Side-chain edits in a minibinder against a clostridial acyltransferase domain protein

The target was the 2-oxoacid dehydrogenase acyltransferase catalytic domain-containing protein from Clostridia.

Target sequence: MAKKKKKHEKAAENAGEMNVSLPTAPAKKRKRRFGDRKDGRRLRTLHPMVSMMPYIMPRRSDACNTYADSFCIDKTDAYCRRKRKEGKPDFGILYVIIAAYVRTISQRPAINRFVSGQKIYARNHISVLMVIKREMSLDAPDTSIKVFFEPTDTIDDVYEKFNKAIRENAKLNEKNKFDKYAKAFSLIPGLLLRWTMKFINFLDYFGWLPRALLDISPMHASMIITSMGSLGIKPIYHHIYDFGNLPVFLAYGTKRTEHTLDKNGNIVTHKYVDLKAVTDERICDGYYYASAFKMFKRFVENPELLERPPEEVYEDID

Starting binder sequence: SDEKIEALKAALEETIAELEAILAENGMSFDPYGADPDEKTVKEMTKLADRIMDLMVEIYEEAEK

Structure prediction before any mutation:
Amino acid sequence: MAKKKKKHEKAAENAGEMNVSLPTAPAKKRKRRFGDRKDGRRLRTLHPMVSMMPYIMPRRSDACNTYADSFCIDKTDAYCRRKRKEGKPDFGILYVIIAAYVRTISQRPAINRFVSGQKIYARNHISVLMVIKREMSLDAPDTSIKVFFEPTDTIDDVYEKFNKAIRENAKLNEKNKFDKYAKAFSLIPGLLLRWTMKFINFLDYFGWLPRALLDISPMHASMIITSMGSLGIKPIYHHIYDFGNLPVFLAYGTKRTEHTLDKNGNIVTHKYVDLKAVTDERICDGYYYASAFKMFKRFVENPELLERPPEEVYEDID
Amino acid sequence: SDEKIEALKAALEETIAELEAILAENGMSFDPYGADPDEKTVKEMTKLADRIMDLMVEIYEEAEK
């Protein structure tokens, strides 16, 4: 009782002091301590066995776990249709999934952890990289957009932030700061191409990459999501990258209809979407992940729960 | 100017060499897996890493003129 109440007060205080601006999130109020990174604070109270996992599995590609589920979207599909009629014409299941994931982080912050430098960090901000195909043709290039969210964001906040990012990204594509750093490396004659990525990895190992680069990096985010539904196929397992600090990659497929019989022999029809996720197993144990994904599923299937801010935002351990 | 770019490149090479010396003194390399240097060493390396990144941006900006 007292411990839960104190955590509620701390989480509310943190949420109330955050400013939201795209593409970057505001700094958190915690003091930076020795060993912290610009994008995350080092976790210092982990069980020793958990702290050993980045040494046992030093590469993120070796630490991948896979998860698959099917979400009943009867309510979700109806919710999206209602929102489209209410003046949000692009409102779709993607926004529900993103809002559900952001809400899940607010309740289960450990899924937002990352491994870097063989240490485990609590990520300072929530960011989602979305892979979007602008045209349904084989020649069309993929577009990706990185959006920052607050743990208190509602599904309407998620919709507004995403559309704002689309508008701004369309205007600012030519001024990518990531390209600026990449070009700077290419101008230095003492750096061989094979050493360039090794040096960048070294800087990232110690958390020395500039904040501006971390904010725009597609490989430094809370989650990547892609829709296979727009391609008309089932989701795939997409590996998570060794470079960067991405802990979760989500893919979801096209809507499908199932027909079953109830105990009276009546046909019951339900709509589903399949989801496949790849996670970094080093950031939290399987029970914690199972609890988080169970909650995530509940939010995706019941999007009205996302219309109001959470009653409490939980902080990760010290 | 080409002279300014060459001066910046020389400063960058010197700063990288200084970082390499600190790594060698601590039994480290640019592949630092398992390394856990003390706070003083990390602060020194952080200053050099920040300077390296700043010099790289300056070289890029000068070259774009």
């Amino acid at each position: 009782m007292a411990k839960k109440k104190k955590k509620h007060e701390k989480a509310a205080e943190n949420a109330g002091e955050m400013n939201v601006s795209l593409p970057t999130a505001p700094a958190k109020k915690r003091k930076r301590r020795f060993g912290d990174r610009k994008d995350g604070r080092r976790l210092r109270t982990l069980h020793p066995m958990v702290s050993m996992m980045p040494y046992i599995m030093p590469r993120r590609s070796d630490a991948c776990n896979t998860y698959a589920d099917s979400f009943c979207i009867d309510k979700t599909d109806a919710y999206c249709r209602r929102k489209r009629k209410e003046g949000k014409p692009d409102f779709g299941i993607l926004y529900v999934i993103i809002a559900a994931y952001v809400r899940t982080i607010s309740q289960r912050p450990a899924i937002n952890r990352f491994v870097s430098g063989q240490k485990i960090y609590a990520r300072n901000h929530i960011s989602v990289l979305m892979v979007i195909k602008r045209e349904m043709s084989l020649d069309a290039p993929d577009t990706s957009i990185k959006v920052f969210f607050e743990p208190t964001d509602t599904i309407d906040d998620v919709y507004e932030k995403f559309n704002k990012a689309i508008r701004e990204n369309a205007k600012l594509n030519e001024k990518n700061k990531f390209d600026k750093y990449a070009k700077a490396f290419s101008l230095i004659p003492g750096l061989l191409l094979r050493w360039t990525m090794k040096f960048i990895n070294f800087l990232d190992y110690f958390g020395w990459l500039p904040r501006a680069l971390l904010d725009i990096s597609p490989m430094h985010a809370s989650m990547i999501i892609t829709s296979m539904g727009s391609l008309g196929i089932k989701p795939i397992y997409h590996h998570i990258y060794d470079f960067g600090n991405l802990p979760v990659f989500l893919a979801y497929g096209t809507k499908r209809t199932e027909h079953t019989l109830d105990k009276n022999g009546n046909i019951v029809t339900h709509k589903y979407v399949d989801l496949k996720a790849v996670t970094d197993e080093r950031i939290c144990d399987g029970y914690y992940y199972a609890s988080a994904f169970k909650m995530f599923k509940r939010f995706v299937e019941n999007p009205e729960l996302l219309e109001r801010p959470p009653e409490e935002v939980y902080e990760d351990i010290d | 100017s080409d002279e300014k770019i060459e001066a910046l490149k020389a400063a960058l090479e010197e700063t990288i060499a200084e970082l390499e010396a600190i790594l060698a003194e601590n039994g480290m390399s640019f592949d630092p897996y398992g390394a856990d240097p003390d706070e003083k060493t990390v602060k020194e390396m952080t200053k050099l890493a920040d300077r390296i990144m700043d010099l790289m941006v300056e070289i890029y900006e000068e070259a774009e003129k």

All structures and binding outcomes described here were predicted by computation rather than measured.

1. The first mutant carried F30->R, in the loop between the binder's two helices, where the phenylalanine had rested against target F199 and F202. When this edit was modeled, the complex was destabilized, and the starting design remained the parent. The arginine could not be placed reliably, probably because a charged group was a poor partner for two aromatic rings.

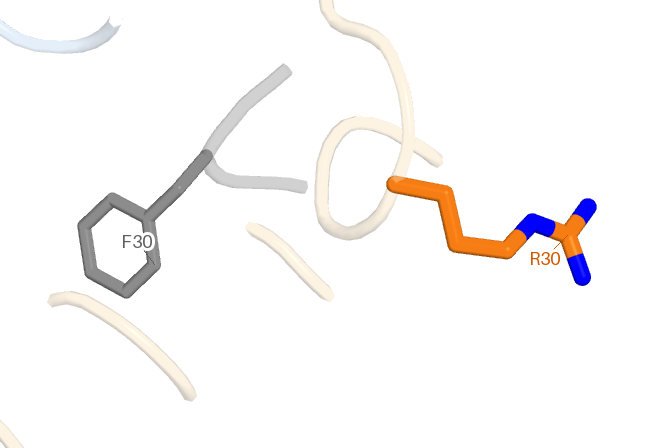
Binder edit F30->R, with the old binder laid onto the new pose, the old side chain gray and the new one orange; target residues, otherwise blue, are too distant to be drawn. Dashes in these pictures mark polar contacts in a single prediction; the description keeps to bonds found in a majority of the models.

2. Y60->H changed a tyrosine in the second helix that lay against target K180, K183 and A184. Introducing it left predicted affinity about the same, and it was not kept. Histidine still reached target K180 and A184, suggesting that a smaller ring could do much of the same work.

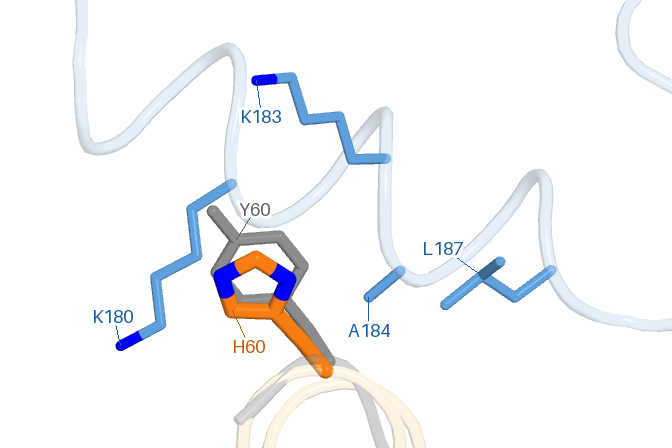
Binder edit Y60->H with target K180, K183, A184 and L187.

3. V42->Y replaced a valine in the second helix that touched target F34. Predicted affinity after the edit stood above that of the parent, and this mutant became the new parent. The tyrosine met target F34, F206 and W208 and formed a hydrogen bond to the backbone of F206. Its reach into this aromatic cluster likely outweighed losses elsewhere, including the salt bridge from binder D50 to target K38.

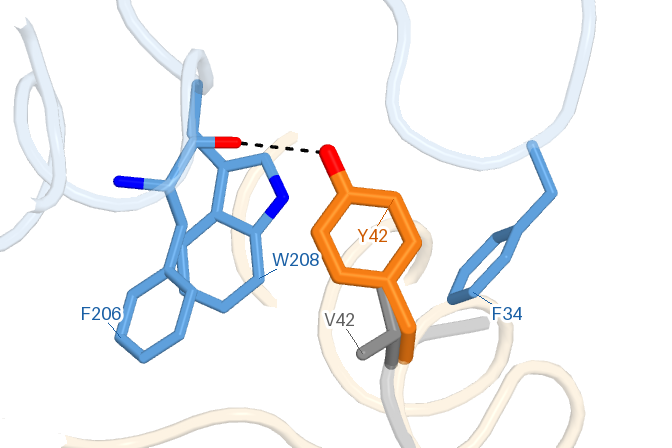
Binder edit V42->Y with target F34, F206 and W208.

4. M45->I altered a methionine one helical turn further on, which leaned on target W208. The edit impaired predicted binding and was dropped. Isoleucine still touched W208, but other contacts disappeared, including binder L19 with target F202 and binder M56 with target I188. A stiffer side chain, branched near the backbone, may have shifted how the binder sat.

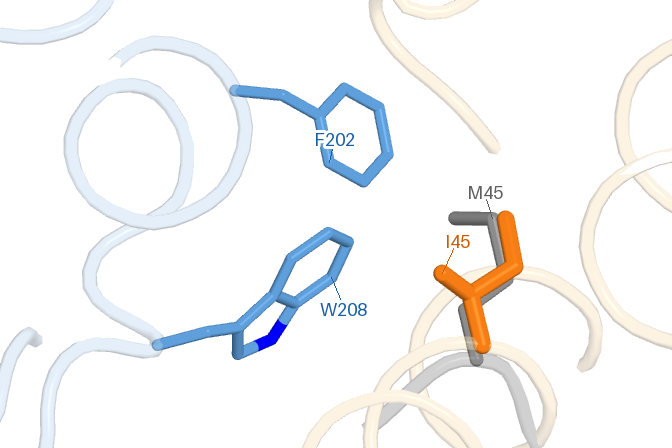
Binder edit M45->I with target F202 and W208.

5. K9->H replaced a lysine in the first helix that touched target P189 and hydrogen-bonded to the backbone of target L187. With this edit included, the binder was predicted to track the parent closely, and lysine stayed. Histidine made no lasting contact with the target, so the lysine's interactions probably contributed little.

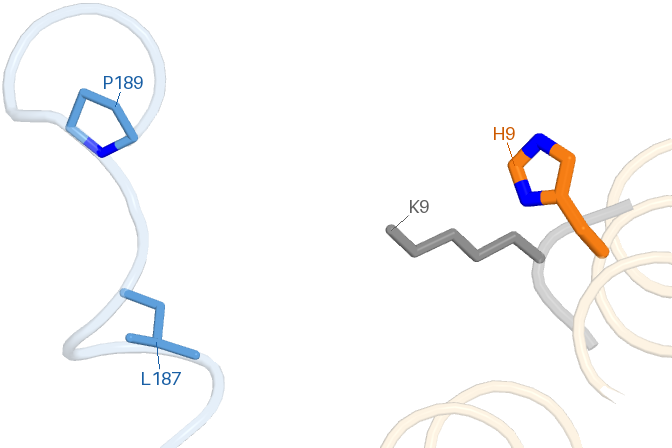
Binder edit K9->H with target L187 and P189.

6. M56->I changed a second-helix residue that sat against target F185 and I188. In models of the complex, the mutant bound about as favorably as the parent and was not carried forward. Isoleucine touched target A184 instead, apparently trading one hydrophobic contact surface for another of similar value.

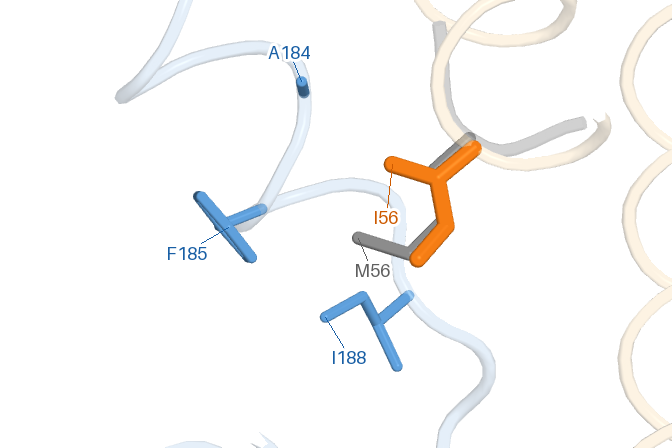
Binder edit M56->I with target A184, F185 and I188.

7. A49->F replaced a second-helix alanine that faced target W208. When this edit was modeled, the complex was strongly destabilized, so alanine was retained. No dependable placement emerged for the phenylalanine. A likely explanation is that a space suited to a methyl group could not hold a ring.

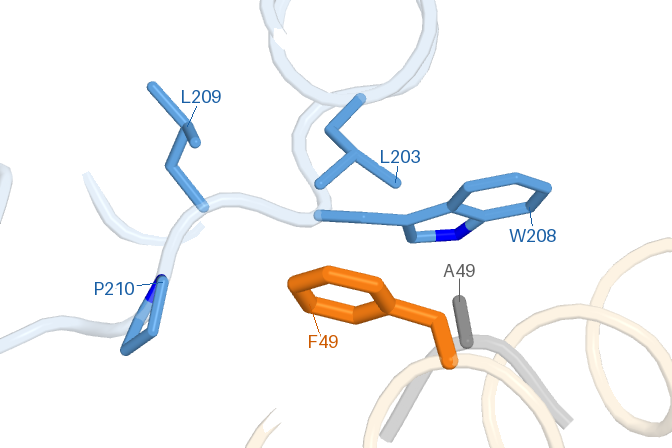
Binder edit A49->F with target L203, W208, L209 and P210.

8. E64->Q removed a charge near the end of the second helix, where the glutamate had no consistent partner on the target. Introducing it left predicted affinity essentially unchanged, and the parent stayed. Glutamine found no partner either, as would be expected of a position outside the interface.

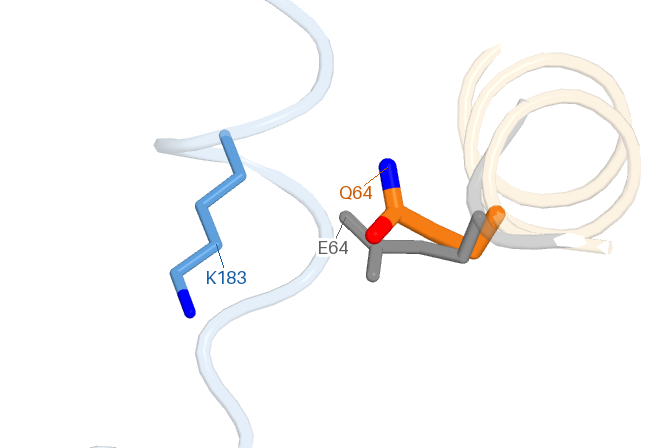
Binder edit E64->Q with target K183.

9. F30->M changed the loop phenylalanine that lay on target F199 and F202. Computed affinity afterward stood level with that of the parent, and the edit was not kept. Methionine touched both of the same rings, suggesting that a flexible hydrophobic chain could stand in for an aromatic one where a charged chain could not.

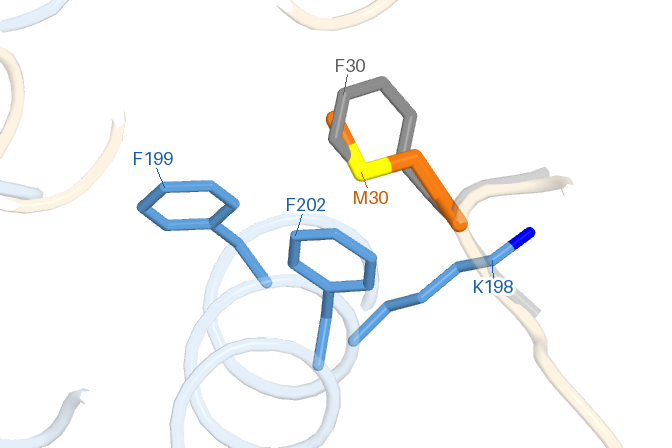
Binder edit F30->M with target K198, F199 and F202.

10. T46->R replaced a second-helix threonine that both touched and hydrogen-bonded to target W208. The edit improved predicted binding and joined V42->Y in the parent. Arginine stayed against W208 but lost the hydrogen bond and brought its positive charge near target K38, so its own contacts did not readily explain the gain. The benefit may have come from new packing elsewhere, with binder I16 and F30 reaching target W195 and binder M45 reaching target F206.

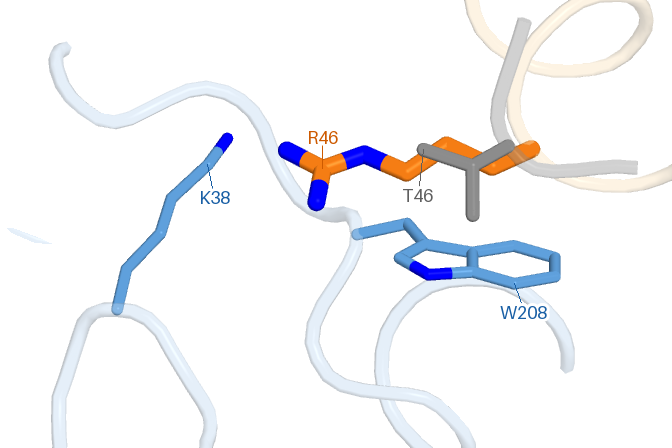
Binder edit T46->R with target K38 and W208.

11. F30->L replaced the loop phenylalanine, which by now touched target W195, F199 and F202. With this edit included, the binder was predicted to outbind the parent, and the leucine was carried forward. It kept those partners and added target K198. In the first helix, binder L19 gained contact with target F199, and binder E20 formed a hydrogen bond to target W195. Leucine's shape may have helped that helix settle against the hydrophobic patch.

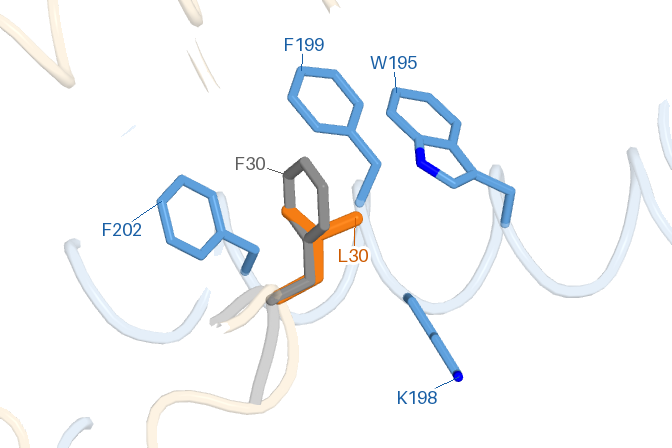
Binder edit F30->L with target W195, K198, F199 and F202.

12. R46->W exchanged the second-helix arginine, which rested on target W208 near the like charges of target R32 and K38. In models of the complex, the mutant bound about as favorably as the parent, so arginine remained. Tryptophan preserved the W208 contact without the charge. The tie suggested that a large side chain mattered more here than whether it was charged.

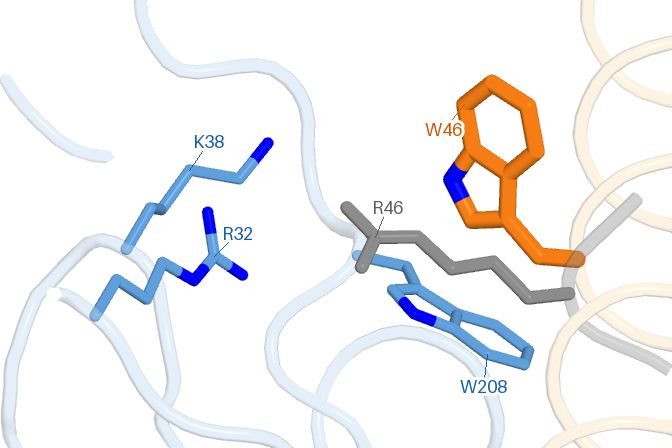
Binder edit R46->W with target R32, K38 and W208.

13. A49->L changed the second-helix alanine, which now lay against target F199 and W208. When this edit was modeled, the complex was greatly destabilized, and the mutant was set aside. Leucine reached target F202 and L203 as well, but binder L19 and L30 both lost their hold on target F199. As with phenylalanine at this position, the extra bulk probably wedged the surfaces apart, even though the new residue itself touched more of the target.

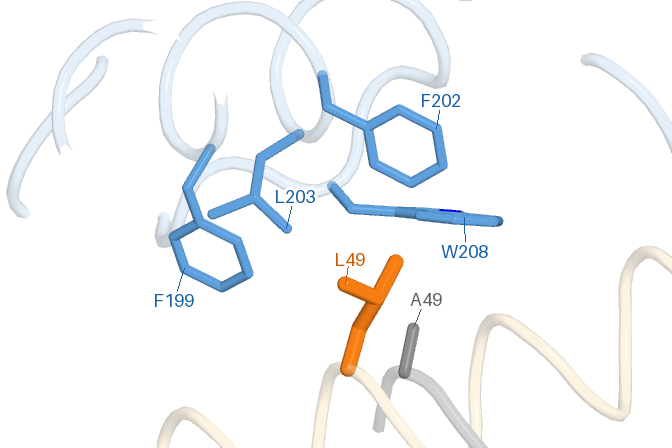
Binder edit A49->L with target F199, F202, L203 and W208.

14. L30->V shortened the loop leucine that contacted target W195, K198, F199 and F202. Introducing it lowered predicted affinity, and leucine was kept. Valine held the other partners but lost F199. Every better-tolerated residue at this position touched that ring, so valine was probably too short.

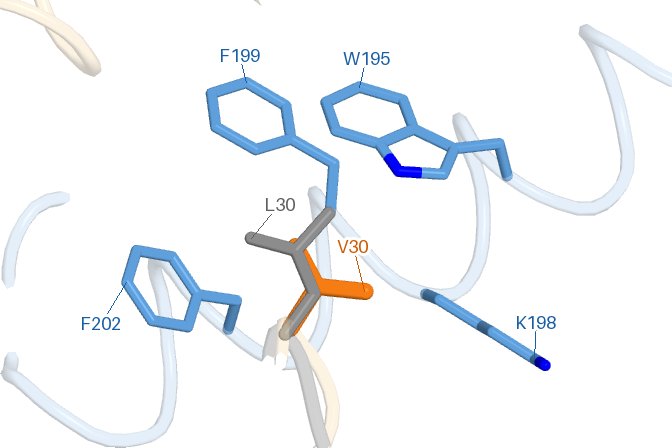
Binder edit L30->V with target W195, K198, F199 and F202.

15. L30->M put an unbranched chain in place of the same leucine, with its contacts to target W195, K198, F199 and F202. Predicted affinity stood level with that of the parent, which was retained. Methionine lost K198 but still reached the aromatic residues, which apparently sufficed. It had also tied with phenylalanine in an earlier parent, so the ranking of these hydrophobic residues may depend on their surroundings.

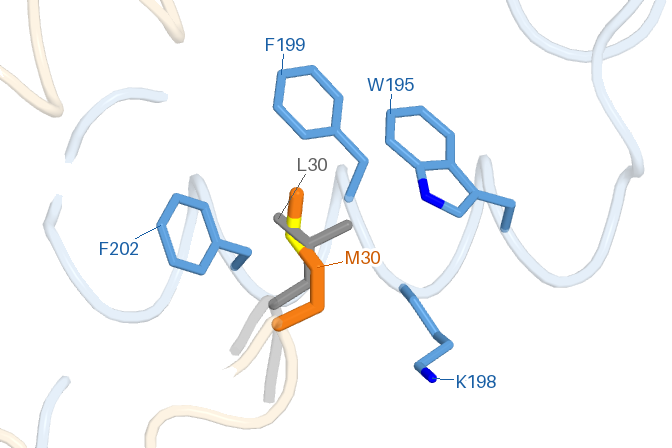
Binder edit L30->M with target W195, K198, F199 and F202.

16. D36->W replaced a loop aspartate that only grazed target K119. The edit improved predicted binding and became part of the parent. Tryptophan spread across target F34, G35, R42, Y205 and F206. Covering this largely aromatic surface likely more than repaid the loop's losses: binder M28 and P32 left target F206, and P32 gave up its backbone hydrogen bond to target Y205.

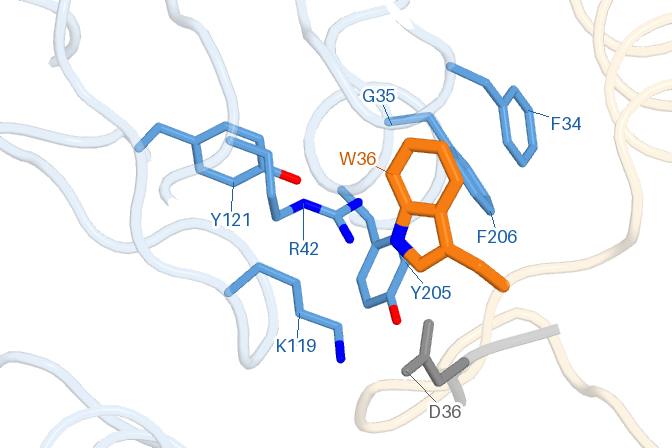
Binder edit D36->W with target F34, G35, R42, K119, Y121, Y205 and F206.

17. L30->W placed a large ring where the loop leucine had met target W195, K198, F199 and F202. With this edit included, the binder was expected to track the parent closely, and leucine stayed. Tryptophan kept the aromatic partners. Binder L19 and E20 lost target contacts while binder M45 and M56 gained some, changes that may have canceled out.

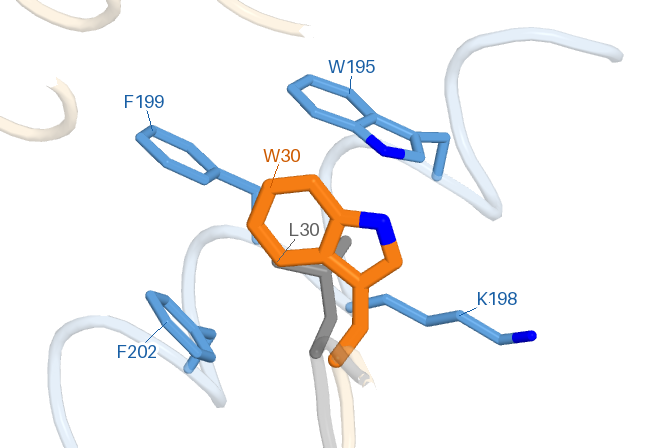
Binder edit L30->W with target W195, K198, F199 and F202.

The best design overall was mutant 16, which carried F30->L/D36->W/V42->Y/T46->R. It was predicted to bind far better than the starting design, and its interface was modeled with confidence.

Final binder sequence: SDEKIEALKAALEETIAELEAILAENGMSLDPYGAWPDEKTYKEMRKLADRIMDLMVEIYEEAEK

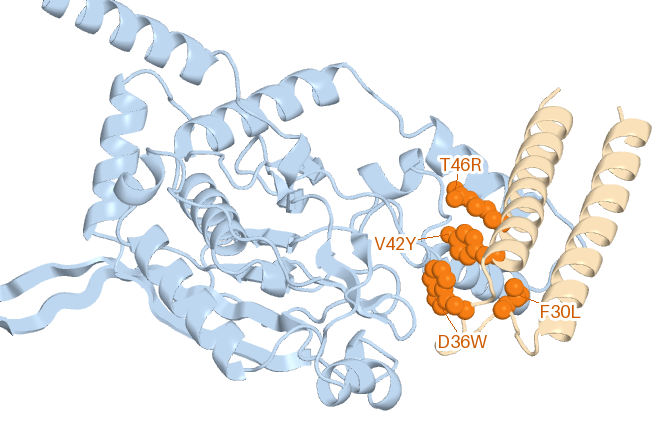
The whole final complex, with the target pale blue, the binder pale orange and the side chains that differ from the start shown as orange spheres.

The predictions favor a binder that covers two aromatic patches on this target. The patch formed by target F34, Y205, F206 and W208 suits large aromatic side chains: tryptophan at binder position 36 and tyrosine at 42, which in the final complex hydrogen-bonded to target W208. Nearby, binder position 46 does about equally well with arginine or tryptophan. The patch formed by target W195, F199 and F202 calls for a hydrophobic residue at binder position 30 that is long enough to reach F199. Leucine serves, with methionine and tryptophan comparable.

Around these patches, the modeled binder loop makes backbone hydrogen bonds to target Q118, K119 and Y205, and binder M53, M56, V57 and Y60 cover the target stretch from K180 to I188. The substitutions tried at binder positions 9, 56, 60 and 64 made little predicted difference. The predictions disfavor arginine or valine at binder position 30, isoleucine in place of methionine at 45 and, above all, bulky side chains at 49, where alanine appears to let the two surfaces close.